Q: What chemical problem does this site on the DUF4252 domain-containing protein pose?

A: It mixes nonpolar and aromatic patches with charged side chains and exposed backbone, spread over strands, helices and loops. A binder has to cover the greasy parts while leaving the polar groups either paired or in water.

Q: The target sequence is: MKKLLLLLFLIPASLLASGKKTPPAAVSFHMEGSAAEAPKFARKVNTLAGERYFRKVPEISSKDIVAFSPFPASDDRTYGIVFKLNPQASRRLQAATTMNTDKLLLALVNGQALGVVRIDKPVTDGLLVIWSGVQLKEIKLYDQIAPRIGEDQKAWKKRLKEEKKKK

The starting design, an 81-residue minibinder, is: NKNLEADEKLFELVKEKMKKDNLVLGPQNKESRKKIGKFVKEVAKKKGSEVYEQALKNFEFADKIFKNHSLKQDPDLIKIQ

Predicted complex (target, then binder):
Amino acid sequence: MKKLLLLLFLIPASLLASGKKTPPAAVSFHMEGSAAEAPKFARKVNTLAGERYFRKVPEISSKDIVAFSPFPASDDRTYGIVFKLNPQASRRLQAATTMNTDKLLLALVNGQALGVVRIDKPVTDGLLVIWSGVQLKEIKLYDQIAPRIGEDQKAWKKRLKEEKKKK
Amino acid sequence: NKNLEADEKLFELVKEKMKKDNLVLGPQNKESRKKIGKFVKEVAKKKGSEVYEQALKNFEFADKIFKNHSLKQDPDLIKIQ
Repeated sequence: MKKLLLLLFLIPASLLASGKKTPPAAVSFHMEGSAAEAPKFARKVNTLAGERYFRKVPEISSKDIVAFSPFPASDDRTYGIVFKLNPQASRRLQAATTMNTDKLLLALVNGQALGVVRIDKPVTDGLLVIWSGVQLKEIKLYDQIAPRIGEDQKAWKKRLKEEKKKK
Repeated sequence: NKNLEADEKLFELVKEKMKKDNLVLGPQNKESRKKIGKFVKEVAKKKGSEVYEQALKNFEFADKIFKNHSLKQDPDLIKIQ
């Protein structure tokens, strides 16, 4: 069973008070850095493999995501998720993963660690994956930021409008 | 909301199938992925709902990613605290 780390955003949590009109959860992906960059440019995260450091400025954030697809994870308790990026962010990700082979990407949702992946080779298809650790409640949040891959944009916007009406 | 309900129901059905047939869903488990993929298609067909068709598309797209090894799950990091 996978447990999520509780990480605070650099932005004060009190400023993240959710409103019903407020946009979806902040999603961000952070490249592994070094201890020398901490604490100013990176923060420490404890893992089973020891202490790791992740850069505070994200490589990818919610604005870069145009669609997503959840799937059941192999741990039978959580989901994995695929994020599709816009073309500019896709090129940025390709460059970043080319320069950072074997490093980790950490995904955060509202300051909480969602999951980690290792960069085996450059990402060339504009797709980010987290293999496990996504909870059903987090998928609800992702539905607020982007359509499902293959979902009609009009259908997605209608779904959001209907959810707002319930309040 | 309908997508979320379909995801919940599909997830439980896939979990039951995985346990029953000792299947593991992951990038290195090609035969398990095939069996789970067929199962998901059967569920989507039987339900006949457009919401389950979206869940099928989600799974099929994720299966495409399973074949891509650019971003790998790191076993030493699966249990982040």

How do they fit together?

A: The binder's first helix lies against the target's Pro72, Tyr79 and Leu136, its third helix covers Phe71, Val82 and Trp131, and the loop after it pairs with the target's backbone at Arg118, Asp120 and Lys121. All structures and binding effects here are computed estimates, and only experiments could confirm them. Each round mutates the parent, meaning the best design up to that point.

Q: Does binding survive D76V and L77A intact?

A: No, it is predicted to weaken. Both positions lie in the binder's tail loop, where Asp76 only grazes the target's Leu48 and Ala49, while Leu77 rests on Thr47, Leu104 and Val116. The variant cannot be placed reliably, so its contacts are unknown. Shortening leucine plausibly removes useful nonpolar surface, but the two mutations cannot be separated. The parent stays.

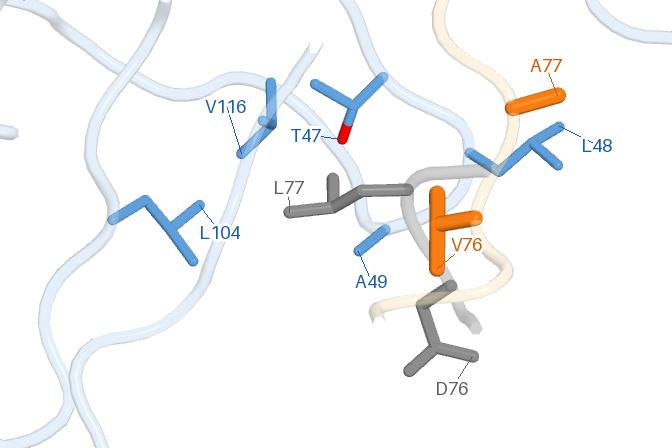
L77A and D76V are laid onto the earlier pose near the target's Thr47, Leu48, Ala49, Leu104 and Val116, with old side chains gray, new ones orange and target residues blue. These views use one predicted model apiece and draw its polar contacts as dashes; the description keeps to bonds found in a majority of the models.

Q: Is binding lower or higher after D76E?

A: Neither; it is predicted to be essentially the same. Glutamate keeps the charge, adds a carbon and brushes the target's Leu48 and Ala49 just as aspartate does. Elsewhere, the binder's Ile65 loses contact with the target's Trp131, at no evident cost. The mutation is not kept.

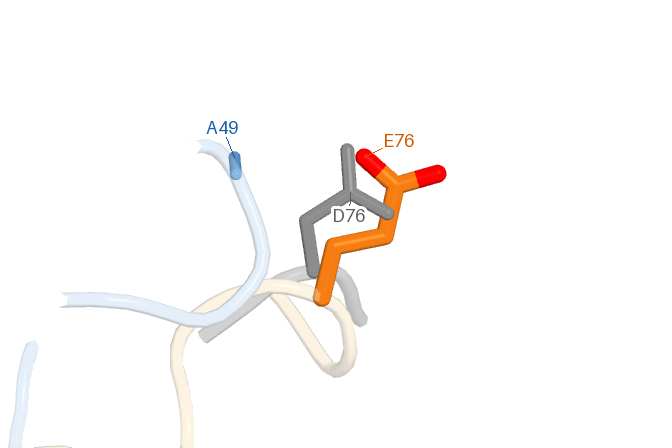
D76E is shown beside the target's Ala49.

Q: How would you categorise N58M?

A: Strongly affinity-enhancing, by prediction. In the binder's third helix, Asn58 hydrogen-bonds to the target's Ser69 and lies against Ser69 and Pro70. Methionine gives up that bond and hardly reaches Pro70, so its own contacts do not explain the gain.

The surroundings do change. The binder's Asp7, Leu10 and Phe61 gain packing on the target's Tyr79, Pro72 and Ser69 respectively, while its Leu4, Lys15 and Leu25 each lose a contact. Removing asparagine may let the helices settle more favorably. This variant becomes the parent.

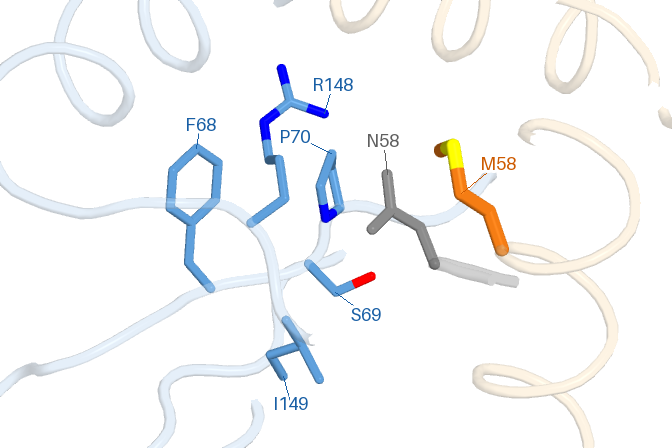
N58M is shown with the target's Phe68, Ser69, Pro70, Arg148 and Ile149.

Q: Does binding hold up under N3L?

A: No, predicted binding weakens sharply. Near the start of the binder's first helix, Asn3 leans on the target's Arg148 and hydrogen-bonds to Glu151. Leucine lies against Arg148 and Arg159 but cannot make that bond. The binder's Asp7 and Leu10 also lose their hold on the target's Tyr79 and Pro72, although its Phe11 and Lys15 gain contacts. In this parent, the swap seems to unsettle the helix's seating. It is not carried forward from this round.

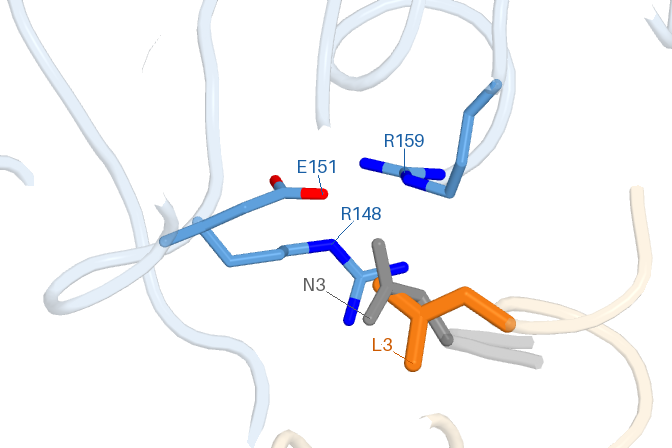
N3L is shown with the target's Arg148, Glu151 and Arg159.

Q: Does E8Y leave binding lower or higher?

A: Much lower, according to the prediction. Glu8, in the binder's first helix, rests on the target's Leu136. Tyrosine keeps that contact, adds Lys140 and hydrogen-bonds to Asp143. However, the whole binder shifts, and its Asp7 loses the backbone hydrogen bond with the target's Tyr79. The ring may be accommodated only by pulling the helix out of a better position. The parent is unchanged.

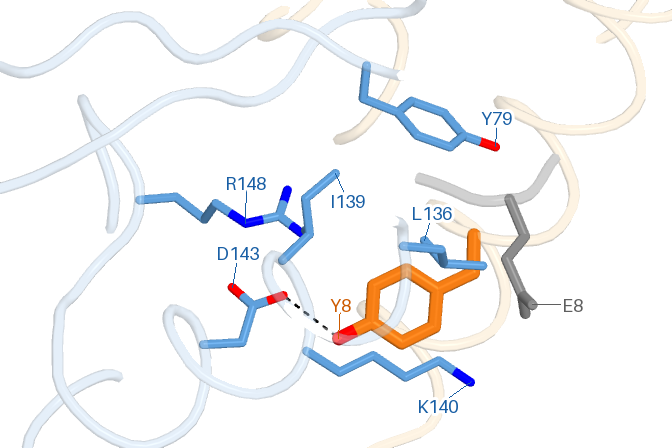
E8Y is shown among the target's Tyr79, Leu136, Ile139, Lys140, Asp143 and Arg148.

Q: Which category fits K19Y?

A: It is predicted to be affinity-neutral. Lys19, further along the binder's first helix, scarcely meets the target's Asp76, and tyrosine finds no lasting contact. Losing the positive charge apparently matters little so far out on the rim. Lysine stays.

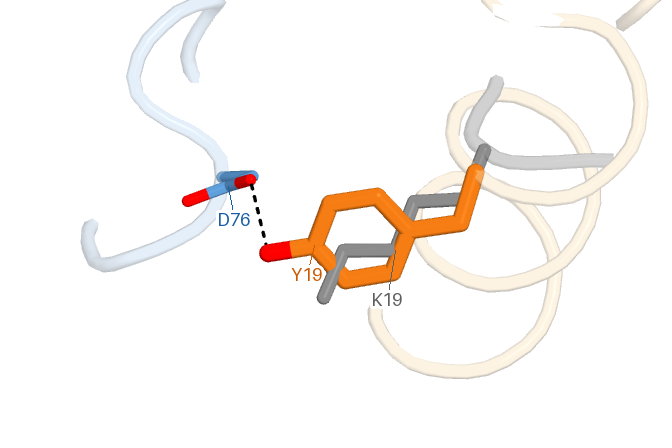
K19Y is shown near the target's Asp76.

Q: Does binding come through N1W intact?

A: No, it is expected to weaken greatly. Asn1, at the binder's N-terminus, hydrogen-bonds to the target's Glu163. With tryptophan there is no dependable model of the complex, so the ring's contacts cannot be described. Losing that polar link is a possible cause. The mutation is dropped.

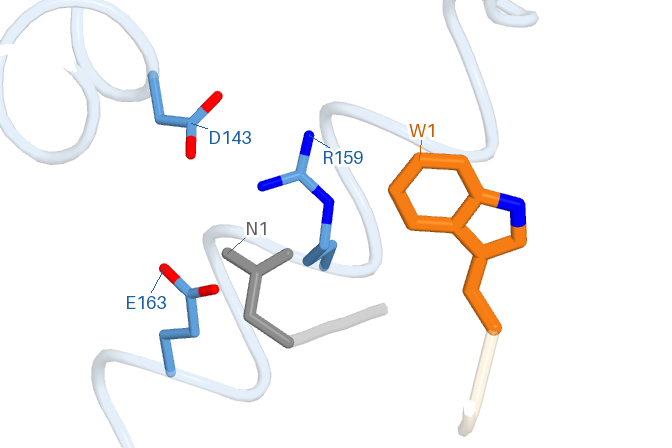
N1W is laid onto the earlier pose near the target's Asp143, Arg159 and Glu163.

Q: And is binding lower or higher after N1A?

A: Far lower in the prediction. Alanine loses the hydrogen bond to the target's Glu163 and makes no stable contact of its own. A new backbone bond between the binder's Gln81 and the target's Asn46 does not compensate. Since a small and a large replacement both fare badly, bulk alone is an unlikely explanation, and asparagine's polar amide probably matters. Asn1 stays.

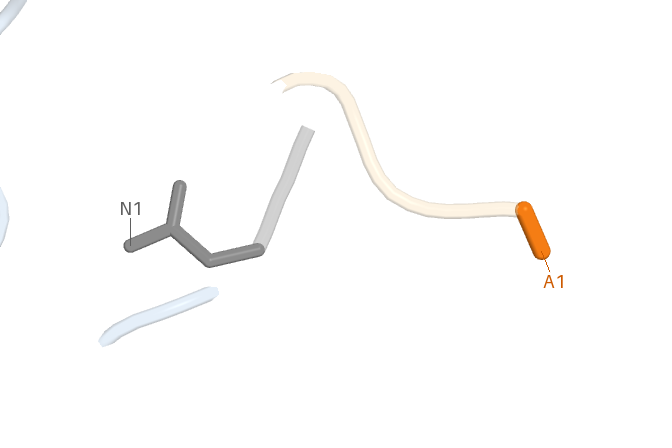
N1A is shown with the old binder laid onto the new pose and no target residue close enough to draw.

Q: How would you categorise L25I with M58Q?

A: The pair is computed to be affinity-neutral. Leu25, in a binder loop, packs against the target's Ser74 and forms a backbone hydrogen bond with it; isoleucine retains only the packing. At binder position 58, a faint contact with the target's Pro70 gives way to an equally faint one with Arg148.

Unless the two effects cancel, polar glutamine serves about as well as methionine. That suggests the earlier gain owes more to replacing asparagine with a longer, helix-friendly residue than to hydrophobicity. Neither mutation is kept.

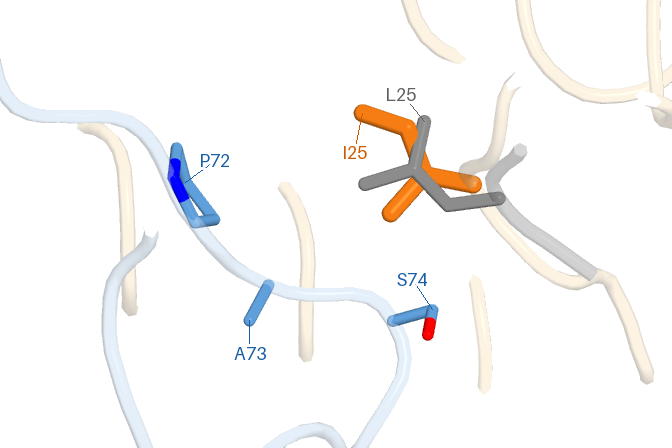
L25I is shown with the target's Pro72, Ala73 and Ser74.

Q: Does binding survive K79R?

A: Yes, it is predicted to remain intact, with no real gain. In the binder's tail, lysine and arginine both lie against the target's Leu48. That contact probably uses the aliphatic stem they share, so the kind of charged tip makes little difference. The parent stays.

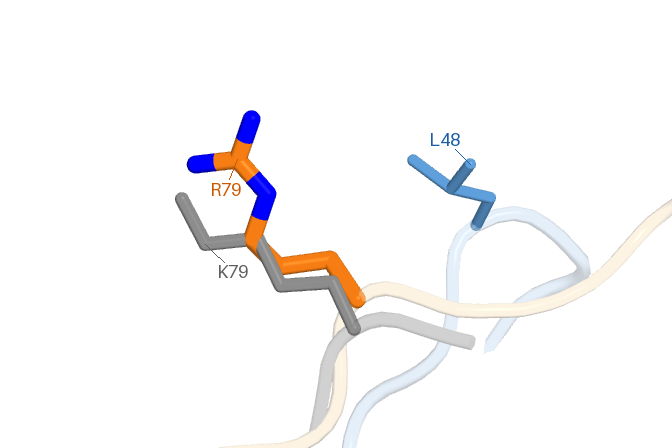
K79R is shown against the target's Leu48.

Q: Is binding lower or higher with K15R?

A: Much lower, as modelled. Lys15, in the binder's first helix, only just reaches the target's Asp76. Arginine forms a salt bridge with it, hydrogen-bonds to the backbone of Asp76 and Thr78, and packs against Asp76 and Arg77. These contacts look favorable and do not account for the loss, so added polar bonds are no guarantee of a better design. The mutation is discarded.

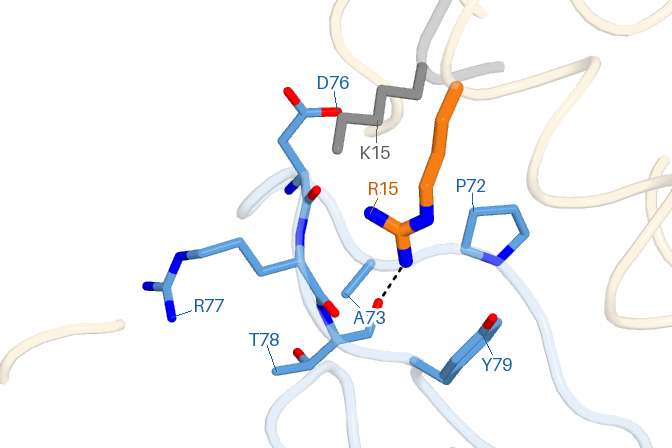
K15R is shown with the target's Pro72, Ala73, Asp76, Arg77, Thr78 and Tyr79.

Q: Where does K19L fall?

A: Among the affinity-neutral mutations, by prediction. Leucine, like lysine, merely brushes the target's Asp76, and the binder's Lys15 now packs on that residue. With charged, aromatic and aliphatic side chains faring alike, binder position 19 seems to contribute little. The parent is retained.

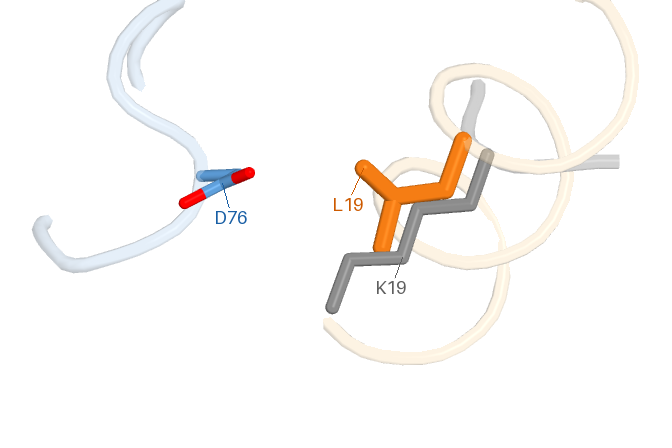
K19L is shown near the target's Asp76.

Q: Does binding survive N3L together with M18R?

A: Yes, and it is predicted to improve. The binder's Leu3 again trades the hydrogen bond to the target's Glu151 for packing across Arg148 and Arg159. Further along the first helix, Met18 hardly touches the target's Ser74 and Asp76, whereas Arg18 packs on Ser74, hydrogen-bonds to its backbone and forms a salt bridge with Asp76. The binder's Leu4 also regains the target's Leu136, while its Asp7 loses packing on Tyr79.

N3L alone fares much worse on this same parent, so adding M18R makes the difference, perhaps by securing the helix's other end. M18R is never tried alone, so whether Leu3 helps or is merely tolerated is unknown. Both mutations enter the new parent.

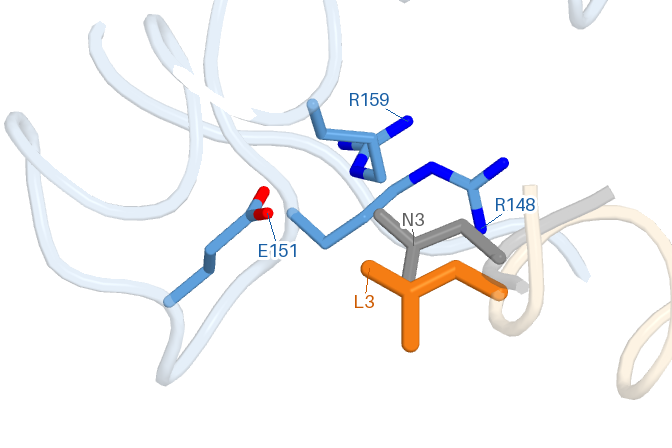
N3L is shown with the target's Arg148, Glu151 and Arg159.

Q: Is binding lower or higher after F11G and Q81R?

A: Lower, the prediction says. Phe11, in the binder's first helix, spreads over the target's Pro72, Asp76, Arg77, Thr78 and Tyr79. Glycine leaves only traces of contact with Pro72 and Tyr79, and the binder's Asn1 and Leu4 lose packing too. At the C-terminus, Gln81 grazes the target's Asn46, while arginine holds nothing steadily. Losing the ring for a residue that favors helices poorly is the likelier cause, though neither mutation is isolated. Both are dropped.

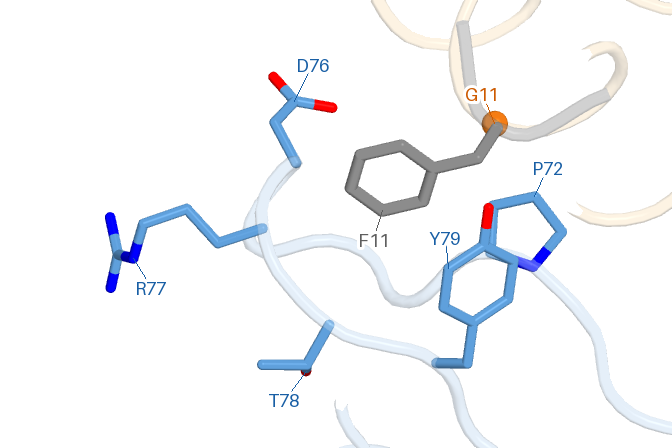
F11G is shown with the target's Pro72, Asp76, Arg77, Thr78 and Tyr79.

Q: How would you categorise D76E with I78K?

A: Affinity-neutral, as computed. In the binder's tail, Glu76 skims the target's Leu48 and Ala49, much as aspartate skims Ala49. Ile78 has only a slight contact with the target's Val116, and lysine loses it. Both positions appear peripheral enough to accept these charged residues. The parent stands.

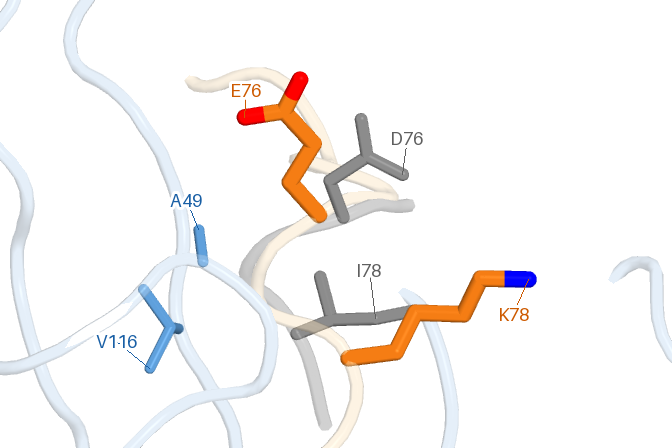
I78K and D76E are shown near the target's Ala49 and Val116.

Q: Which design comes out best overall?

A: The one carrying N58M, N3L and M18R, which is predicted to bind far better than the starting design, with a confidently modelled interface.

Its sequence is: NKLLEADEKLFELVKEKRKKDNLVLGPQNKESRKKIGKFVKEVAKKKGSEVYEQALKMFEFADKIFKNHSLKQDPDLIKIQ

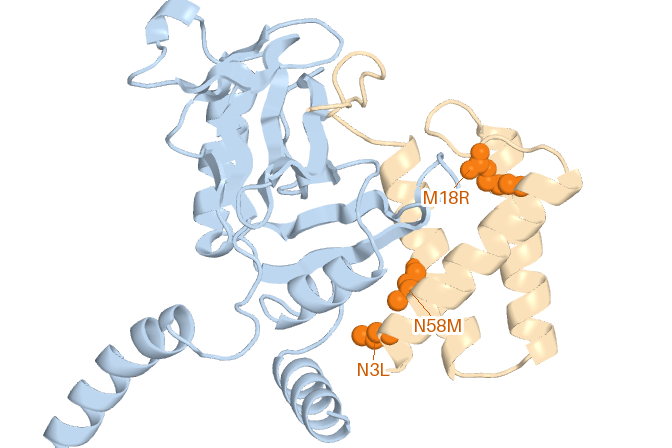
The final complex is shown with the target pale blue, the binder pale orange and the side chains that differ from the start as orange spheres.

Q: What does this target want from a binder?

A: The predictions favor a well-seated first helix. It carries aromatic Phe11 over the target's Pro72 to Tyr79 stretch, aliphatic Leu4 against Leu136 and Ile139, acidic Asp7 paired with Arg148, and basic Arg18 reaching Ser74 and Asp76. Leucine at binder position 3 is supported only alongside Arg18. Asparagine is preferred at position 1, although in the final model it rests on the target's Arg159 instead of bonding to Glu163. Position 58 favors methionine, or probably glutamine, over asparagine.

The binder's nonpolar Phe61, Ile65 and Phe66 cover the target's Phe71, Val82 and Trp131 between them. Its Leu71 fits against Val117, Ile119 and Val123, flanked by backbone bonds from binder residues 70 and 72. These positions are never mutated, so their importance is inferred from contacts alone.

Binder positions 19, 78 and 79 tolerate the changes tried, as does 76 with glutamate. The predictions argue against tryptophan or alanine at 1, tyrosine at 8 and arginine at 15 and, less certainly because those mutations come in pairs, against stripping the large side chains from Phe11 or Leu77.